Mutating a minibinder against an anti-sigma factor antagonist

The binder covers a mostly helical surface on the anti-sigma factor antagonist of a Bacillota bacterium. Leucines, serines and an alanine form the middle of this patch, with a methionine and several charged residues around it.

Target sequence: MIINAEKIGTAIVARIQGELDMANADQLRASIDEKLDQYETIRDVYLICDAVPFIDSSGLAVLLGRYRKLEERGGKLFIANPSPQARRVMELSGLSKLVGICDNWNPADLQQRGVTNG

Starting binder, 73 residues: NKEEDGMTEKEAKEAIKSLKKQIIELAKKFGGYSDILISFVDNFIKEFKKDGESPKNFVRSLRKLKKEIEDMQ

Folding the sequences together gives this model.
């Protein structure tokens, strides 16, 4: 699994490539937690999931934990562009009631709110 | 990890039952979130049955979920 994360204002935007499963769920958890521990001003995390074809039970557990950690900081977890399988398991588990789900989302959507005319 | 590798299928199924109880008790400690967490745990277990994950792998997943909930406290 490949994770590319960047800070944009008070948000982390993480692009994820590969399945989110037992083999790599801990890698995702560690990557997000490192940024949250490094930057106390972070409120929201966007996980861009265009390239995540599959999420298993281990992946769901990690996502729940990240949701709660962000919620305690007054922020939210967003799952952007989930695959049909990822959306299905988040709906069946109830995680979709806790996290934000964004379709056709890209980092520029954050910059629309932060764009200054000068 | 090492513990699950030596586990029989019967032992794994018993561990799943025990872990469910432990996770539900942990979830009850979260006031306004307890109902949501309990529902998540129930659906999580149902999804394992549907997906056909091995009992040993599901024990690993439940221990991960338990740790995530413990870290919320």
């Amino acid at each position: 699994m490949i994770i590319n994360a960047e800070k944009i204002g008070t948000a982390i935007v993480a692009r994820i490539q590969g399945e989110l499963d037992m083999a790599n769920a801990d890698q995702l958890r560690a990557s997000i937690d490192e940024k949250l521990d490094q930057y106390e001003t972070i409120r929201d995390v966007y996980l861009i999931c265009d390239a995540v074809p599959f999420i298993d039970s281990s992946g769901l557990a990690v996502l729940l934990g990240r949701y709660r950690k962000l919620e305690e900081r007054g922020g939210k977890l967003f799952i952007a562009n989930p695959s049909p399988q990822a959306r299905r398991v988040m709906e069946l588990s109830g995680l979709s009631k806790l996290v934000g789900i964004c379709d056709n989302w890209n980092p520029a959507d954050l910059q629309q709110r932060g764009v200054t005319n000068g | 990890n090492k513990e699950e590798d030596g586990m029989t299928e019967k032992e794994a199924k018993e561990a799943i039952k025990s872990l469910k109880k432990q996770i539900i008790e942990l979830a009850k400690k979260f006031g306004g979130y307890s109902d949501i967490l309990i529902s998540f745990v129930d659906n999580f277990i149902k999804e394992f049955k549907k997906d056909g994950e091995s009992p040993k792998n599901f024990v690993r997943s439940l221990r991960k979920l338990k740790k995530e909930i413990e870290d919320m406290q």

The binder meets this surface mainly through its second and third helices. Every complex described here is a computed model, and every binding outcome is a prediction drawn from such models, not a measurement. Each mutant of the binder is compared with the reference, the best design so far, and its mutations carry forward only if it becomes the new reference.

1. What happens with serine in place of Asn1 and isoleucine in place of Phe40? Prediction: Predicted affinity rises, and this mutant becomes the reference. On helix 2, Phe40 lies against target Leu60, Leu64, Ser93 and Leu95. The binder shifts in the mutant, where Ile40 meets target Ser57, Leu60 and Ala61 and makes a backbone hydrogen bond to Ser57. Loop position 1 has no lasting contact either way, so Ile40 is the likelier cause, though neither mutation is tested alone.

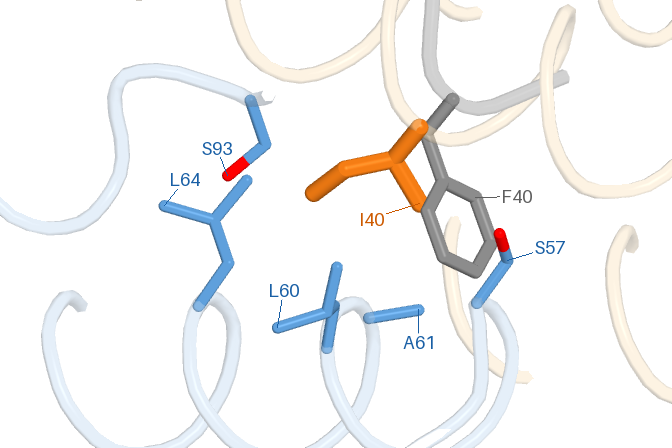
Isoleucine (orange) in place of Phe40 (gray, overlaid on the new pose), with target Ser57, Leu60, Ala61 and Leu64 in blue. Throughout, dashed lines are the polar contacts of just the one model drawn; the description keeps to bonds found in a majority of the models.

2. How does the binder fare with glutamate in place of Tyr33 and proline in place of Ser61? Prediction: Predicted affinity falls sharply. Tyr33 on helix 2 rests on target Leu64 and Arg68 and hydrogen bonds to the latter, while Ser61 on helix 3 touches target Met22. The mutant cannot be placed reliably. Losing the aromatic ring may hurt, as may a helix-breaking proline.

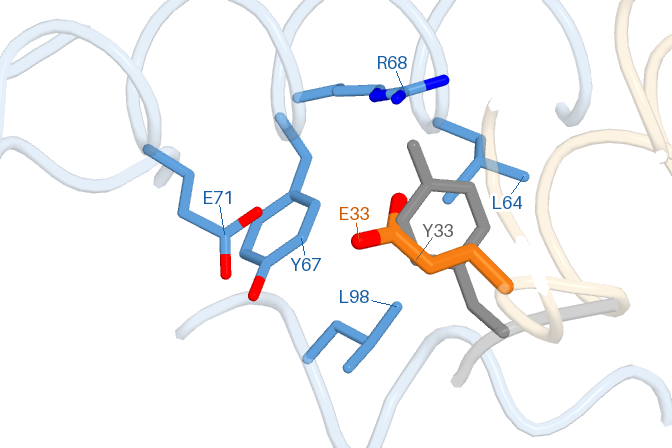
Glutamate in place of Tyr33, overlaid on the reference pose near target Leu64, Arg68 and Glu71.

3. What follows from leucine in place of Ile36 and phenylalanine in place of Leu37? Prediction: Predicted affinity is much lower. On helix 2 of the reference, Ile36 covers target Gly94 and Leu98, and Leu37 meets target Leu64. No dependable arrangement emerges for the mutant. Both replacements are hydrophobic, which suggests that shape matters at one or both sites.

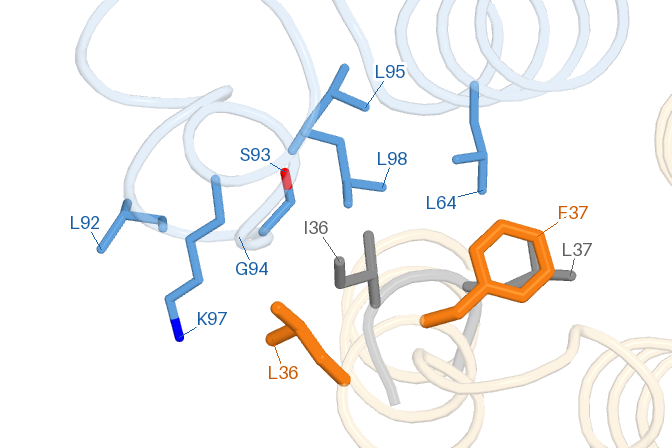
Leucine in place of Ile36 and phenylalanine in place of Leu37, overlaid on the reference pose near target Leu64, Gly94 and Leu98.

4. What does isoleucine in place of Asn43 do? Prediction: Predicted affinity is essentially unchanged, so the reference stays. Asn43 on helix 2 only grazes target Ser57, whereas isoleucine lies against Ser57, Leu92 and Ser93. Binder Ser39 and Glu47 also gain contacts, but binder Phe44 loses its backbone hydrogen bond to target Ser57. The gains and the loss may cancel.

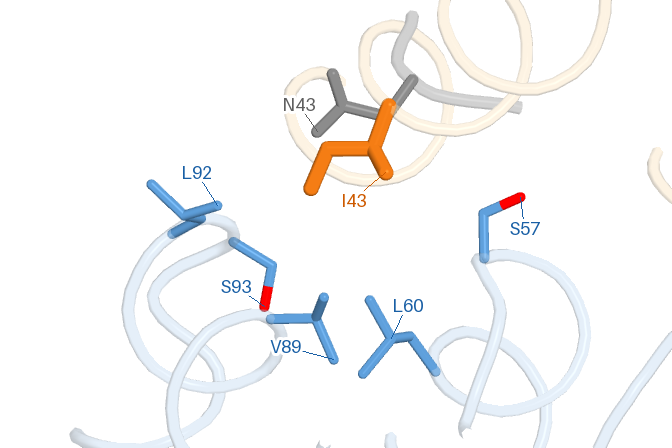
Isoleucine in place of Asn43, beside target Ser57, Leu92 and Ser93.

5. What is the effect of lysine in place of Glu68? Prediction: Predicted affinity falls steeply. Glu68 on helix 3 forms a salt bridge with target Arg29 and touches Ala61 and Val62, although it also lies near the target's acidic Asp26. The mutant's placement is uncertain. Reversing the charge probably turns attraction to Arg29 into repulsion.

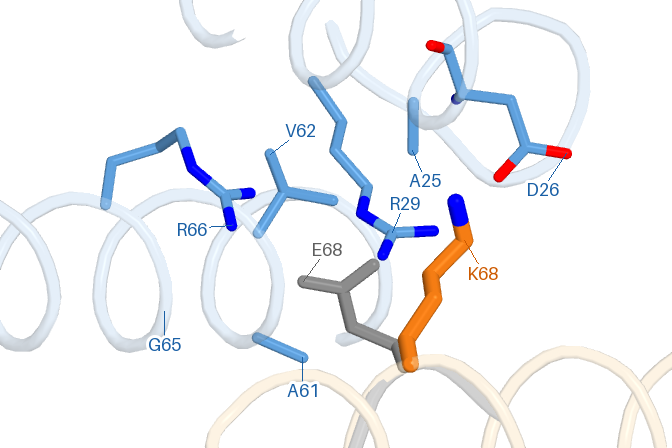
Lysine in place of Glu68, overlaid on the reference pose near target Asp26, Arg29 and Arg66.

6. What about aspartate in place of Ser39 and isoleucine in place of Asp71? Prediction: The pair has far lower predicted affinity. Ser39 on helix 2 brushes target Leu92 and Ser93, and Asp71 on helix 3 forms a salt bridge with target Arg29. The mutant yields no trustworthy complex. Isoleucine cannot keep that bridge, and aspartate may be unwelcome beside a leucine.

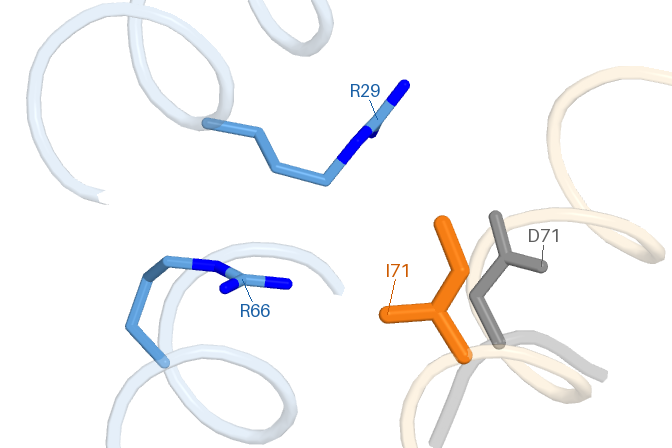
Isoleucine in place of Asp71, with target Arg29 and Arg66.

7. How does arginine in place of Phe44 compare? Prediction: Predicted affinity is lower. Phe44 on helix 2 touches target Met22 and Ser57, with a backbone hydrogen bond to the serine. Arginine keeps only the packing against Ser57, and binder Glu47 loses its own hydrogen bond to that residue. Despite new contacts elsewhere, a long, charged side chain seems to suit this spot poorly.

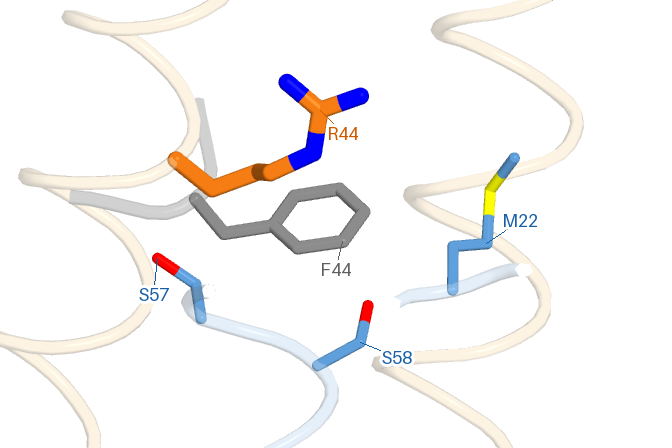
Arginine in place of Phe44, near target Met22, Ser57 and Ser58.

8. What comes of aspartate in place of Phe30 and phenylalanine in place of Leu37? Prediction: A large fall in predicted affinity results. Phe30 on helix 1 leans on target Arg68, and Leu37 on target Leu64; the mutant's contacts cannot be assigned with confidence. Both mutants carrying Phe37 fare badly, hinting at crowding, but each includes another mutation.

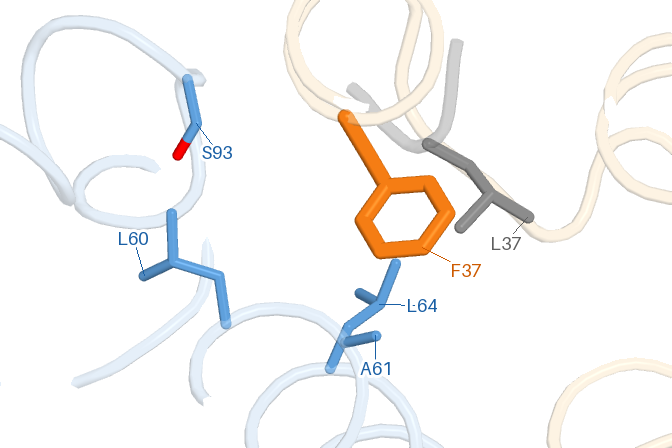
Phenylalanine in place of Leu37, overlaid on the reference pose near target Leu60, Ala61 and Leu64.

9. What happens with isoleucine in place of Asn43 and tyrosine in place of Glu68? Prediction: Predicted affinity is higher, and both mutations enter the reference. Ile43 again reaches target Ser57, Leu92 and Ser93. Tyr68 gives up the salt bridge to target Arg29, but settles against Met22 and removes a negative charge from beside Asp26. Since Ile43 alone makes little difference, the gain probably comes from the tyrosine or from the combination.

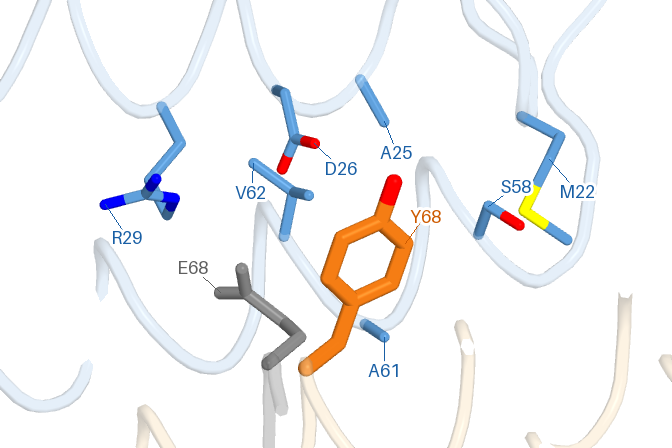
Tyrosine in place of Glu68, among target Met22, Asp26, Arg29 and Val62.

10. What follows from isoleucine in place of Phe44 and phenylalanine in place of Tyr68? Prediction: Predicted affinity falls a long way. Ile44 adds target Ser58 to the Ser57 contact, and Phe68 reaches target Ala25, Ala61 and Val62 as well as Met22. However, binder Tyr33, Ser39 and Glu47 lose their packing against target Arg68, Ser93 and Ser57, respectively. Those losses may outweigh the local gains.

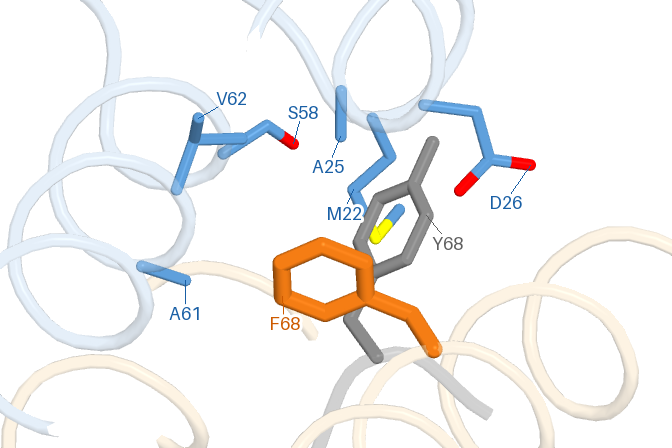
Phenylalanine in place of Tyr68, with target Met22, Ala25, Ala61 and Val62.

11. What does valine in place of Ile43 do? Prediction: Predicted affinity falls. Valine, one carbon smaller, still touches target Ser57 but no longer reaches Leu92 or Ser93. In this reference, the extra reach of isoleucine appears useful.

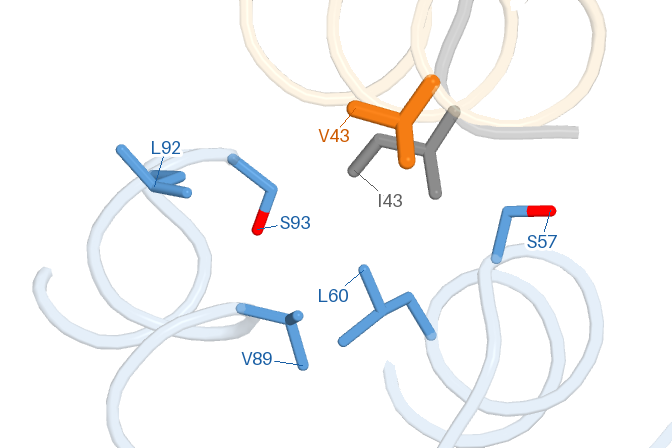
Valine in place of Ile43, beside target Ser57, Leu92 and Ser93.

12. How does the binder fare with tyrosine in place of Leu37 and isoleucine in place of Lys64? Prediction: Its predicted affinity is much lower. Leu37 sits against target Leu64, while Lys64 on helix 3 skims target Met22. The mutant finds no convincing position. A ring at binder position 37 again accompanies a loss, though removing the lysine may contribute.

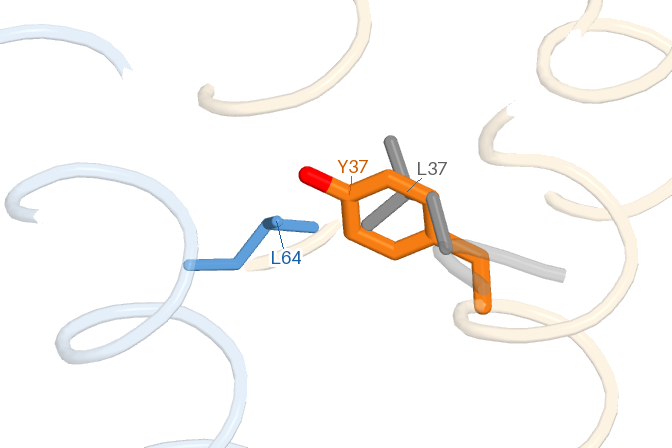
Tyrosine in place of Leu37, next to target Leu64.

13. What about leucine in place of Phe44 and asparagine in place of Glu47? Prediction: Predicted affinity falls heavily. Phe44 touches target Ser57, and Glu47 on helix 2 hydrogen bonds to that serine's backbone and side chain, despite the like charge of target Asp56 nearby. The mutant has no reliable model of its complex. The shorter asparagine may miss those bonds, but the two mutations' effects cannot be separated.

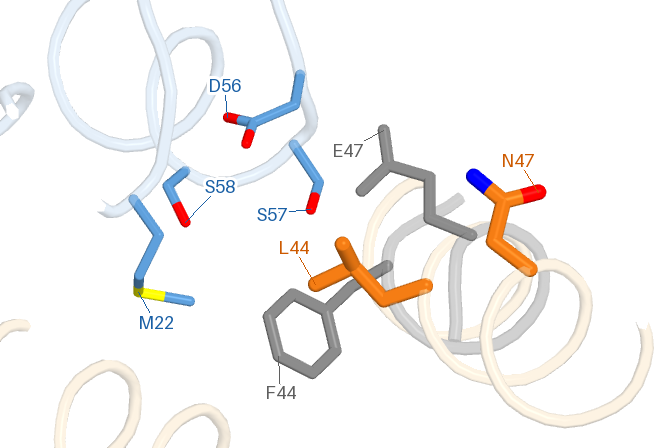
Leucine in place of Phe44 and asparagine in place of Glu47, overlaid on the reference pose near target Met22, Asp56 and Ser57.

14. What comes of leucine in place of Ile40 and asparagine in place of Leu65? Prediction: Predicted affinity is far lower. Ile40 nestles among target Ser57, Leu60, Ala61 and Leu64, and Leu65 on helix 3 lightly touches Ala61. Where the mutant sits is unclear. Different branching could spoil the central fit, or a polar asparagine could unsettle the binder's own packing.

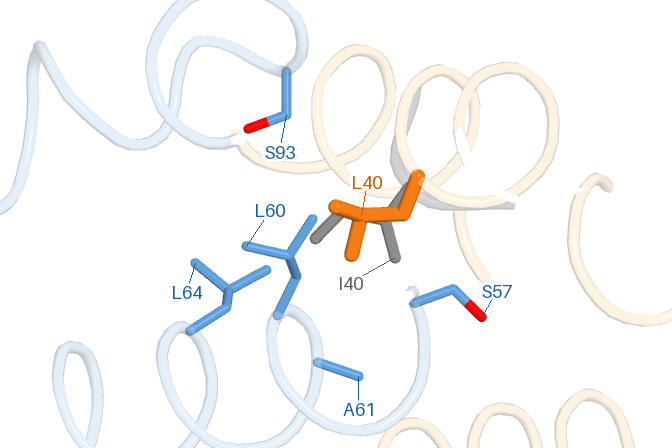
Leucine in place of Ile40, among target Ser57, Leu60, Ala61 and Leu64.

15. What is the effect of alanine in place of Phe44? Prediction: Predicted affinity rises sharply, and this mutant becomes the reference. Phenylalanine rests on target Ser57, which alanine scarcely reaches. Elsewhere, binder Lys64 gains a salt bridge to target Asp26, binder Tyr68 hydrogen bonds to the Asp26 backbone, and binder Ile43 trades target Ser57 for Val89. Binder Ile40 loses touch with target Ala61 and Leu64. Removing bulk plausibly lets the helices settle more favorably.

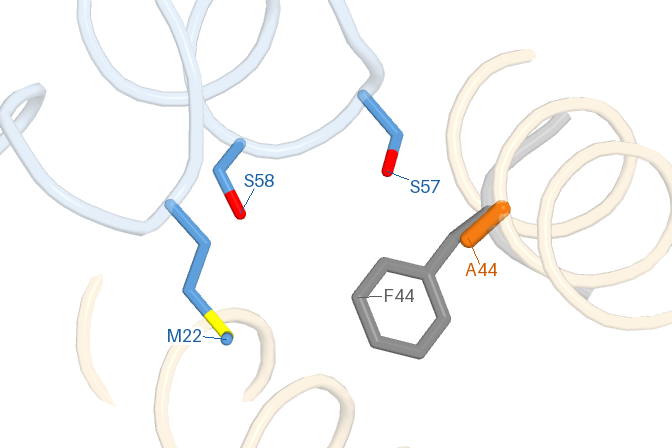
Alanine in place of Phe44, near target Met22, Ser57 and Ser58.

16. How does lysine in place of Asp42 compare? Prediction: Predicted affinity is lower. Neither side chain at this helix 2 position touches the target consistently, so the contacts do not explain the result.

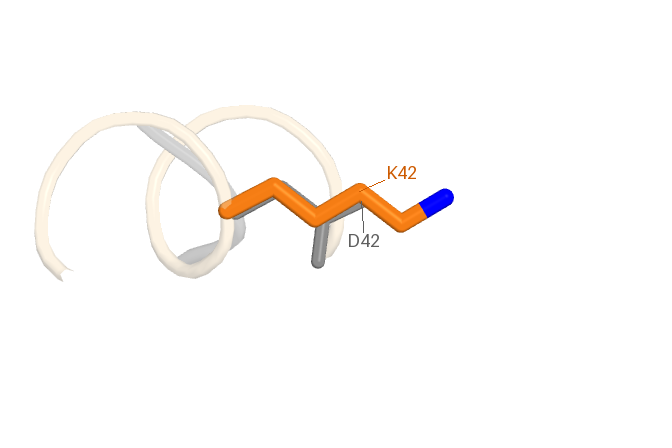
Lysine in place of Asp42, with no target residue near enough to draw.

17. What happens with glutamate in place of Lys10 and asparagine in place of Ser39? Prediction: Predicted affinity holds about level, and the reference stays. Position 10 on helix 1 makes no lasting contact with either side chain. Asn39 keeps the serine's contact with target Ser93 and adds a hydrogen bond to its backbone, which may merely replace a bond to water.

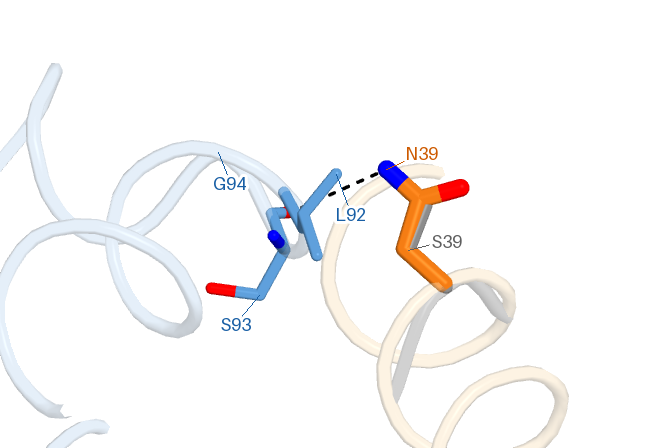
Asparagine in place of Ser39, beside target Leu92, Ser93 and Gly94.

The best design is mutant 15, with a confidently modeled interface and much higher predicted affinity than the starting binder. It carries Ser1, Ile40, Ile43, Ala44 and Tyr68.

Final sequence: SKEEDGMTEKEAKEAIKSLKKQIIELAKKFGGYSDILISIVDIAIKEFKKDGESPKNFVRSLRKLKKYIEDMQ

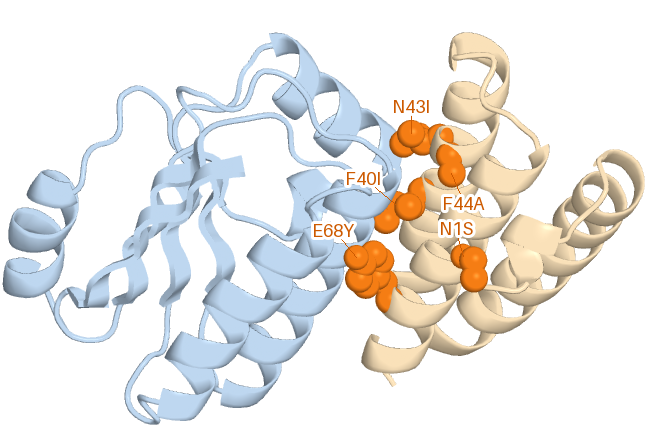
The final complex, with the target pale blue, the binder pale orange and the side chains that differ from the start as orange spheres.

Against this target, the predictions favor a row of aliphatic side chains along binder helix 2: Ile36 on target Gly94 and Leu98, Leu37 on target Leu64, Ile40 on target Ser57 and Leu60, and Ile43 on target Val89 and Ser93. They favor a small alanine at binder position 44, beside a Glu47 that hydrogen bonds to target Ser57.

Around that row, the favored design sets Phe30, Tyr33 and Met72 against target Arg68. On helix 3, a positive Lys64 pairs with target Asp26, while Tyr68 combines hydrogen bonds to Asp26 with packing on target Ala25, Arg29, Ala61 and Val62.

In the binder, the predictions disfavor lysine at 68 or 42, arginine at 44 and shortening Ile43 to valine. Less certainly, because these mutations come only in pairs, they argue against an aromatic ring at 37, proline within helix 3, and giving up the rings at 30 and 33 or the acidic side chains at 47 and 71.